# Editing a minibinder against a probable uroporphyrin-III C-methyltransferase

The target, a probable uroporphyrin-III C-methyltransferase: MNYEIVLKRVYSAFEEDDGARVLVDRLWPRGKERASLALTDWYRDAAPSSSLRRDYHQDKISEASFQARYRLELKESDDALLPLMRYARQGKLTLLTASRQLDHSHLPILREAVLGALDLEDRADQEPASSPCFLNSSSKGSE

The starting design, an 84-residue minibinder: MELVKEVSKNGVTFRIIKILDENGEVESLDVIAEVKENGEERIFRRSFPARLAKFNEPAARYFLRKFGLIRLAKKKGVFDEILQ

Everything said here about structure and binding came from computational prediction, not measurement.

## The site

The binder lay across two helical stretches of the target. One offered acidic Asp78 and Asp79, nonpolar Leu82 and Pro83, and basic Arg86, with Tyr43 and Asp45 nearby. The other presented Leu120, Glu121, Ala124 and Asp125 before running into a long loop. The binder's helix 1 faced the first stretch, helix 2 spanned both, and helix 3 met the second and the loop.

Each mutant was compared with its parent, the best design up to that point.

## Ile43→Tyr

With Ile43→Tyr, in strand 4, computed binding stayed about level. Neither side chain held a lasting contact with the target. Elsewhere, binder Arg61 lost its salt bridge to target Glu121 and binder Phe79 left target Asp125, at no evident cost. The parent was kept.

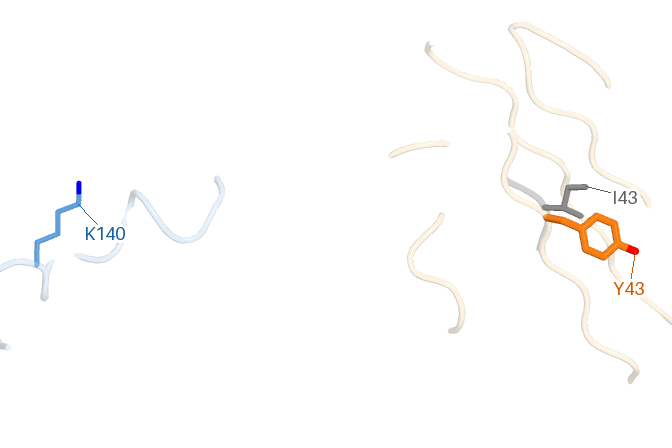
Ile43→Tyr and target Lys140, with the old side chain gray, the new one orange and the target blue. In every panel, a dashed line is a polar contact in that particular model; the description keeps to bonds found in a majority of the models.

## Ala59→Gln

The helix 2 mutant Ala59→Gln scored far below the parent and was dropped. Alanine had only grazed target Leu82, and with glutamine the binder could not be placed reliably. There may have been too little room for a longer, polar side chain.

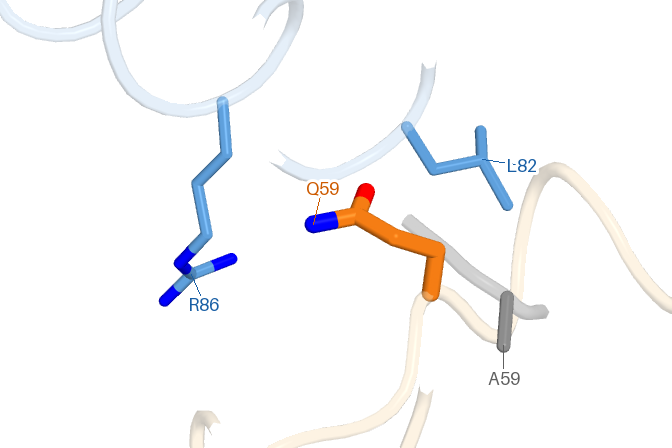
Ala59→Gln with target Leu82 and Arg86.

## Phe67→Ile

Phe67→Ile, also in helix 2, scored about the same as the parent. Neither hydrophobic residue touched the target consistently, although binder Lys54 gained a backbone hydrogen bond to target Arg86. Phenylalanine stayed.

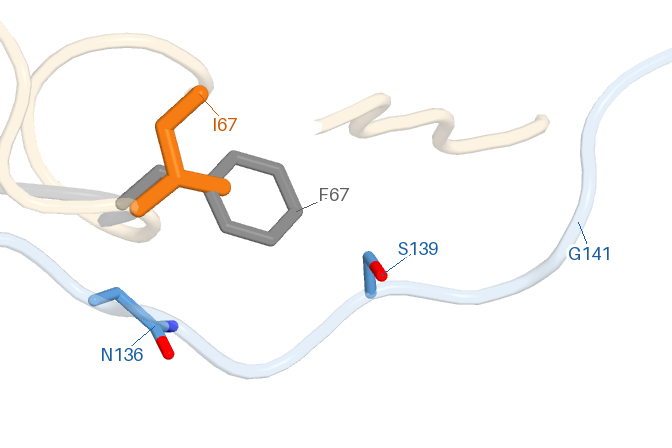
Phe67→Ile with target Asn136, Ser139 and Gly141.

## Lys74→Leu

Lys74→Leu, in helix 3, made a poorer predicted binder and was set aside. Lysine had hydrogen-bonded to the backbone of target Asp125 and Glu127 while resting against Glu127 and Ala129. Leucine's side chain cannot donate hydrogen bonds, which may be why the mutant's placement was uncertain.

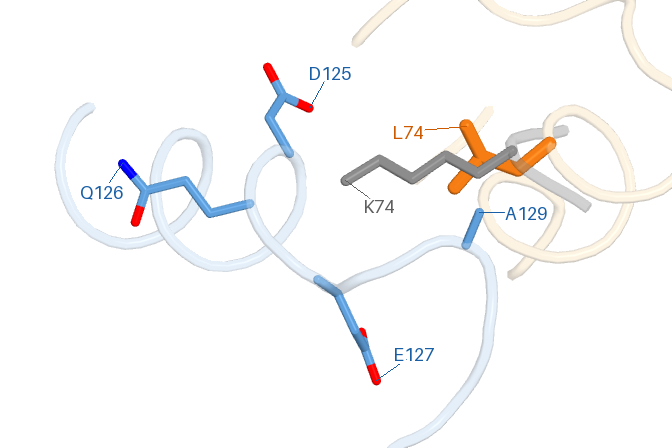
Lys74→Leu with target Asp125, Glu127 and Ala129.

## Phe79→Pro

Computed binding went down sharply with Phe79→Pro, in helix 4. The ring had leaned on target Asp125, and the mutant gave no dependable complex. That contact had vanished harmlessly in the Ile43→Tyr mutant, so proline's tendency to break helices was the likelier cause. The parent stood.

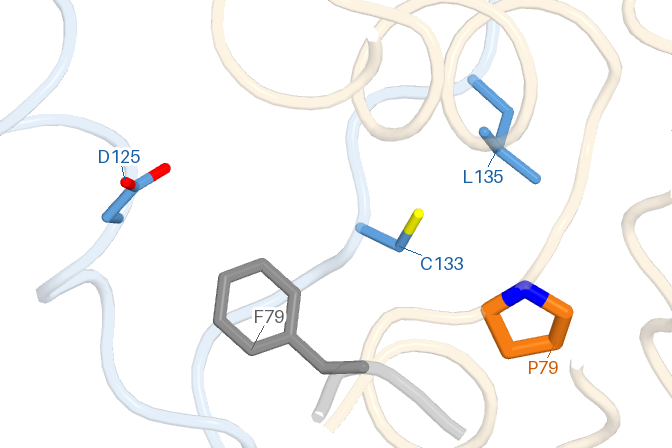
Phe79→Pro, laid onto the parent's pose, with target Asp125, Cys133 and Leu135.

## Pro58→Glu

The helix 2 mutant Pro58→Glu scored above the parent and replaced it. Proline had simply rested against target Arg86. Glutamate kept that contact and added a salt bridge, a plausible source of the gain. Binder Lys54 also formed a backbone hydrogen bond to that arginine, while binder Arg61 lost both an unfavorable approach to target Arg89 and its salt bridge to target Glu121.

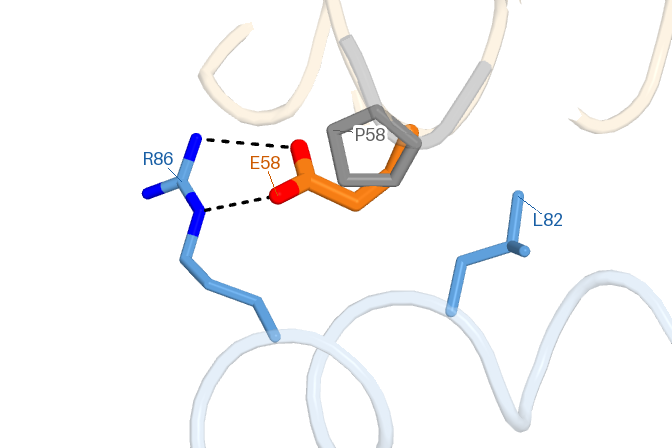
Pro58→Glu with target Leu82 and Arg86.

## Arg65→Ala

Arg65→Ala, further along helix 2, was expected to hurt binding and was not kept. Arginine had lain against target Leu120 and Ala124, whereas alanine only brushed Glu121. With no salt bridge involved, arginine's value probably came from a long side chain covering nonpolar surface. Binder Arg61 also returned close to the like charge of target Arg89, and binder Arg51 left target Tyr43.

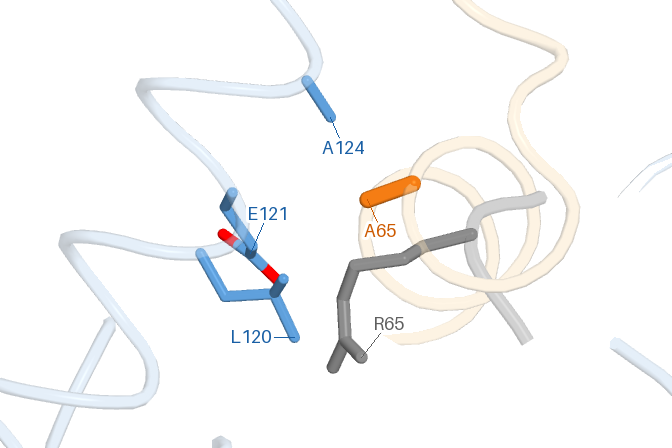
Arg65→Ala with target Leu120, Glu121 and Ala124.

## Pro49→Leu

Pro49→Leu, in the loop before helix 1, gave a much poorer predicted binder and was discarded. A faint contact with target Asp79 became an equally faint one with Asp45, and binder Leu52 came away from target Asp79. These small shifts did not explain so large a drop.

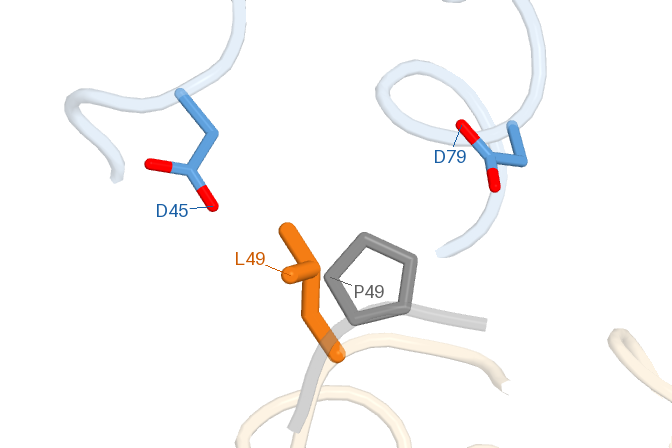
Pro49→Leu with target Asp45 and Asp79.

## Tyr62→Arg

With Tyr62→Arg, in helix 2, computed binding fell steeply. Tyrosine had hydrogen-bonded to target Asp78 and pressed against both Asp78 and Leu82, while the mutant had no trustworthy pose. Arginine might seem suited to an acidic neighbor, but its charge apparently could not replace a flat ring tipped with a hydroxyl. Tyrosine remained.

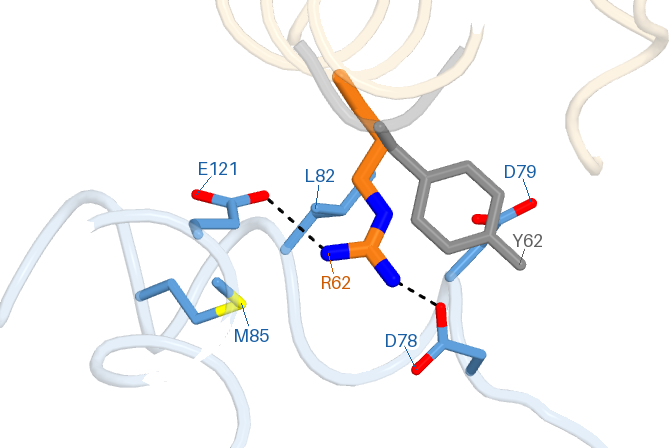
Tyr62→Arg with target Asp78, Asp79 and Leu82.

## Asn56→Gln/Arg71→Val

The double mutant Asn56→Gln/Arg71→Val was a better predicted binder and became the parent. In helix 2, Asn56 had made no persistent target contact, and glutamine just reached target Arg86. In helix 3, valine gave up Arg71's salt bridge to target Glu127, kept its contacts with Ser131 and Cys133, and added Ala129.

Binder Leu72 and Lys75 also settled against target Cys133 and Ala129, respectively. A compact residue may have let the target's loop lie closer to helix 3, but neither edit was tried alone, so the credit could not be divided.

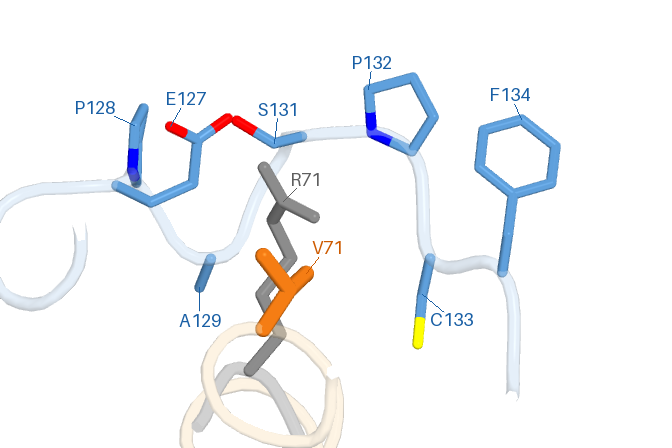
Arg71→Val with target Glu127, Ala129, Ser131 and Cys133.

## Leu52→Phe

Leu52→Phe, in helix 1, scored below the parent and went no further. Leucine had touched target Asp79 and Pro83, while phenylalanine touched Leu82 and Pro83. Binder Glu58 lost its own contact with target Leu82, suggesting that the larger ring crowded a useful neighbor.

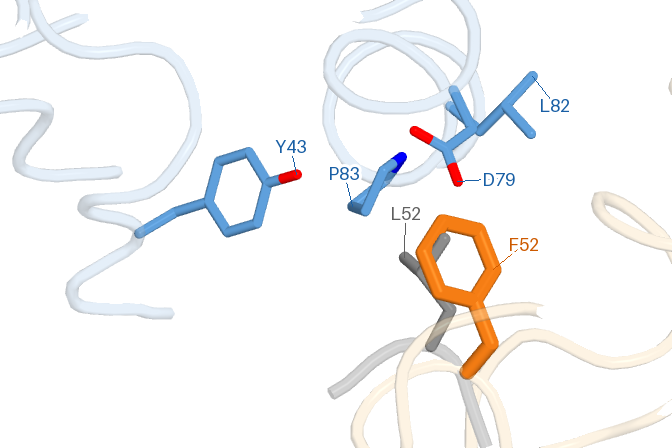
Leu52→Phe with target Asp79, Leu82 and Pro83.

## Glu58→Leu

The helix 2 edit Glu58→Leu was expected to hurt binding badly, so glutamate stayed. It had been nestled against target Leu82 and Arg86 and salt-bridged to the latter. The mutant could not be positioned with confidence, and the loss of that charge pair was probably part of the reason.

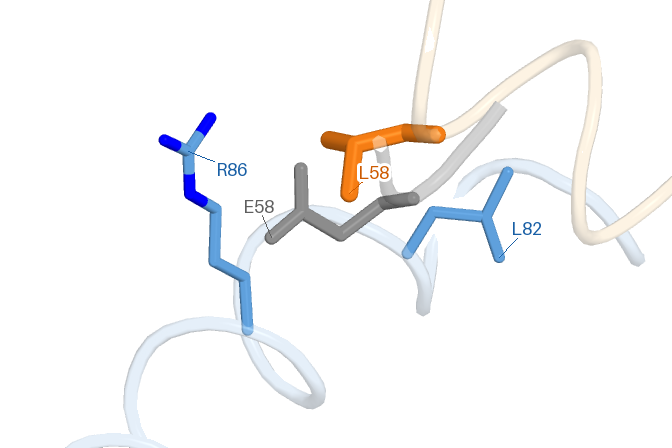
Glu58→Leu with target Leu82 and Arg86.

## Pro49→Ser

Computed binding went up with the loop edit Pro49→Ser, which was carried forward. Serine traded a glancing contact with target Asp79 for one with Asp45, just as leucine had, so the contacts did not account for the gain. Perhaps this loop accommodated a small polar residue more easily than rigid proline or bulky leucine.

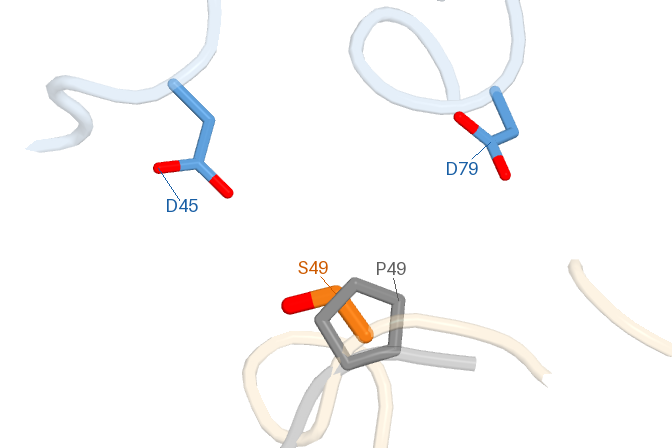
Pro49→Ser with target Asp45 and Asp79.

## Ile70→Tyr

Ile70→Tyr, in helix 3, produced a poorer predicted binder, and isoleucine was retained. Tyrosine preserved the contact with target Ala124 and added packing and a hydrogen bond to Asp125. The contacts left the decline unexplained, though fitting in a larger, more polar side chain may have carried a cost.

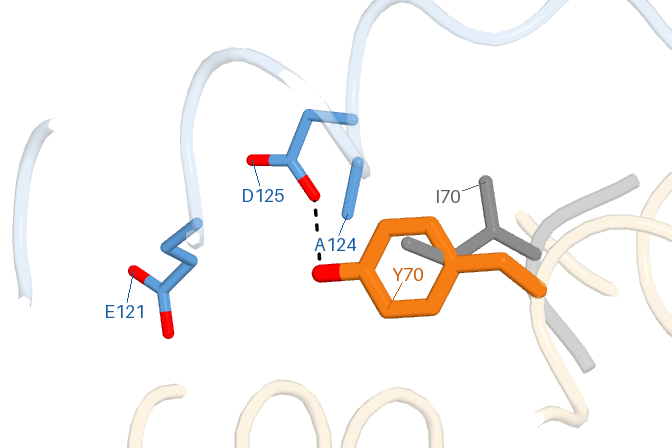
Ile70→Tyr with target Glu121, Ala124 and Asp125.

## Arg51→Tyr

The helix 1 edit Arg51→Tyr was expected to help binding, and this mutant became the parent. Arginine had formed a salt bridge with target Asp45. Tyrosine instead hydrogen-bonded to target Asp41 and lay against Tyr43 and Pro83. Ring packing combined with a polar anchor seemed to be worth more here than the charge pair.

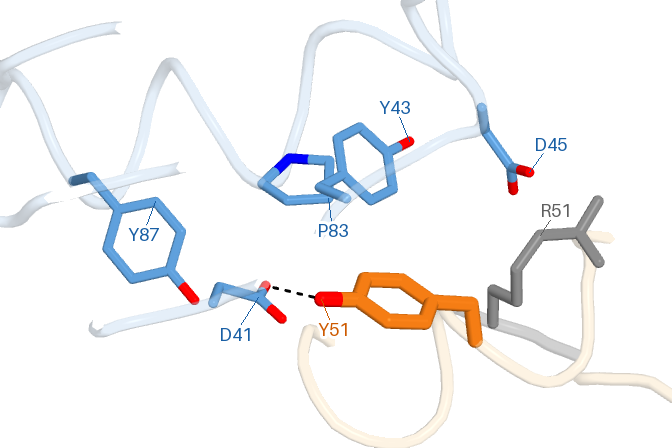
Arg51→Tyr with target Asp41, Tyr43, Asp45 and Pro83.

## Glu58→Pro

Glu58→Pro restored the starting residue in helix 2, and computed binding went down. Proline still touched target Arg86, but the salt bridge and the contact with target Leu82 disappeared, as did binder Lys54's backbone hydrogen bond to Arg86. This strengthened the case for an acid at this position, and glutamate was kept.

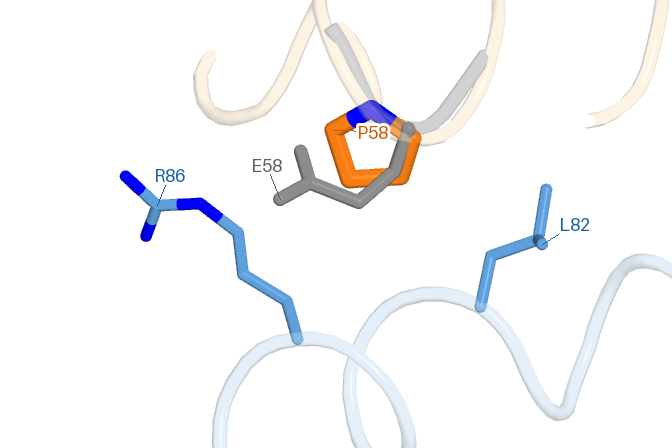
Glu58→Pro with target Leu82 and Arg86.

## Tyr62→Thr/Lys74→Gln

The double mutant Tyr62→Thr/Lys74→Gln scored far below the parent and was rejected. In helix 2, tyrosine had covered target Asp78, Asp79 and Leu82 and hydrogen-bonded to Asp78. In helix 3, lysine had held the backbone of target Asp125 and Glu127. No reliable complex emerged for the mutant. Both shorter side chains may have fallen short of their partners, but their effects could not be separated.

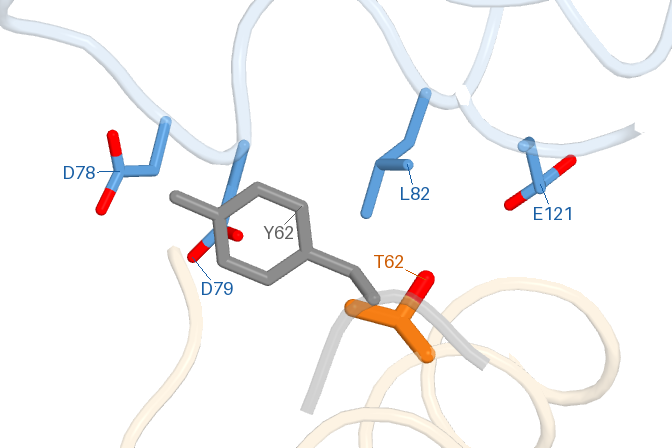
Tyr62→Thr with target Asp78, Asp79 and Leu82.

## The resulting design

The best design combined Pro49→Ser/Arg51→Tyr/Asn56→Gln/Pro58→Glu/Arg71→Val. It was a far better predicted binder than the start, with a confidently modelled interface.

Its sequence: MELVKEVSKNGVTFRIIKILDENGEVESLDVIAEVKENGEERIFRRSFSAYLAKFQEEAARYFLRKFGLIVLAKKKGVFDEILQ

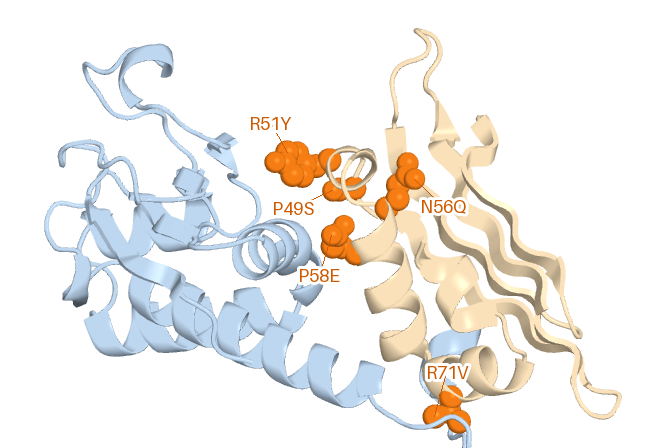
The whole final complex, with the target pale blue, the binder pale orange and side chains that differ from the start as orange spheres.

## What this target wants from a binder

Around the target's Asp78–Arg86 stretch, the predictions favored three binder residues: an acidic Glu58 facing target Arg86, and Tyr51 and Tyr62, each combining ring packing with a hydrogen bond to a target aspartate. Nearby on the binder, they preferred leucine to phenylalanine at 52 and a small serine at 49.

Along the target's second stretch and loop, they favored a long Arg65 and an aliphatic Ile70 on the binder to cover nonpolar surface, plus Lys74 to hydrogen-bond to the target's backbone. Compact Val71 was favored too, though tested only together with Gln56.

The predictions argued against glutamine at binder position 59, leucine at 49, tyrosine at 70 and proline at 79, and against giving up the acid at 58, the ring at 62 or the amine at 74. An added hydrogen bond did not guarantee better computed binding, and a salt bridge could be worth trading for broader packing.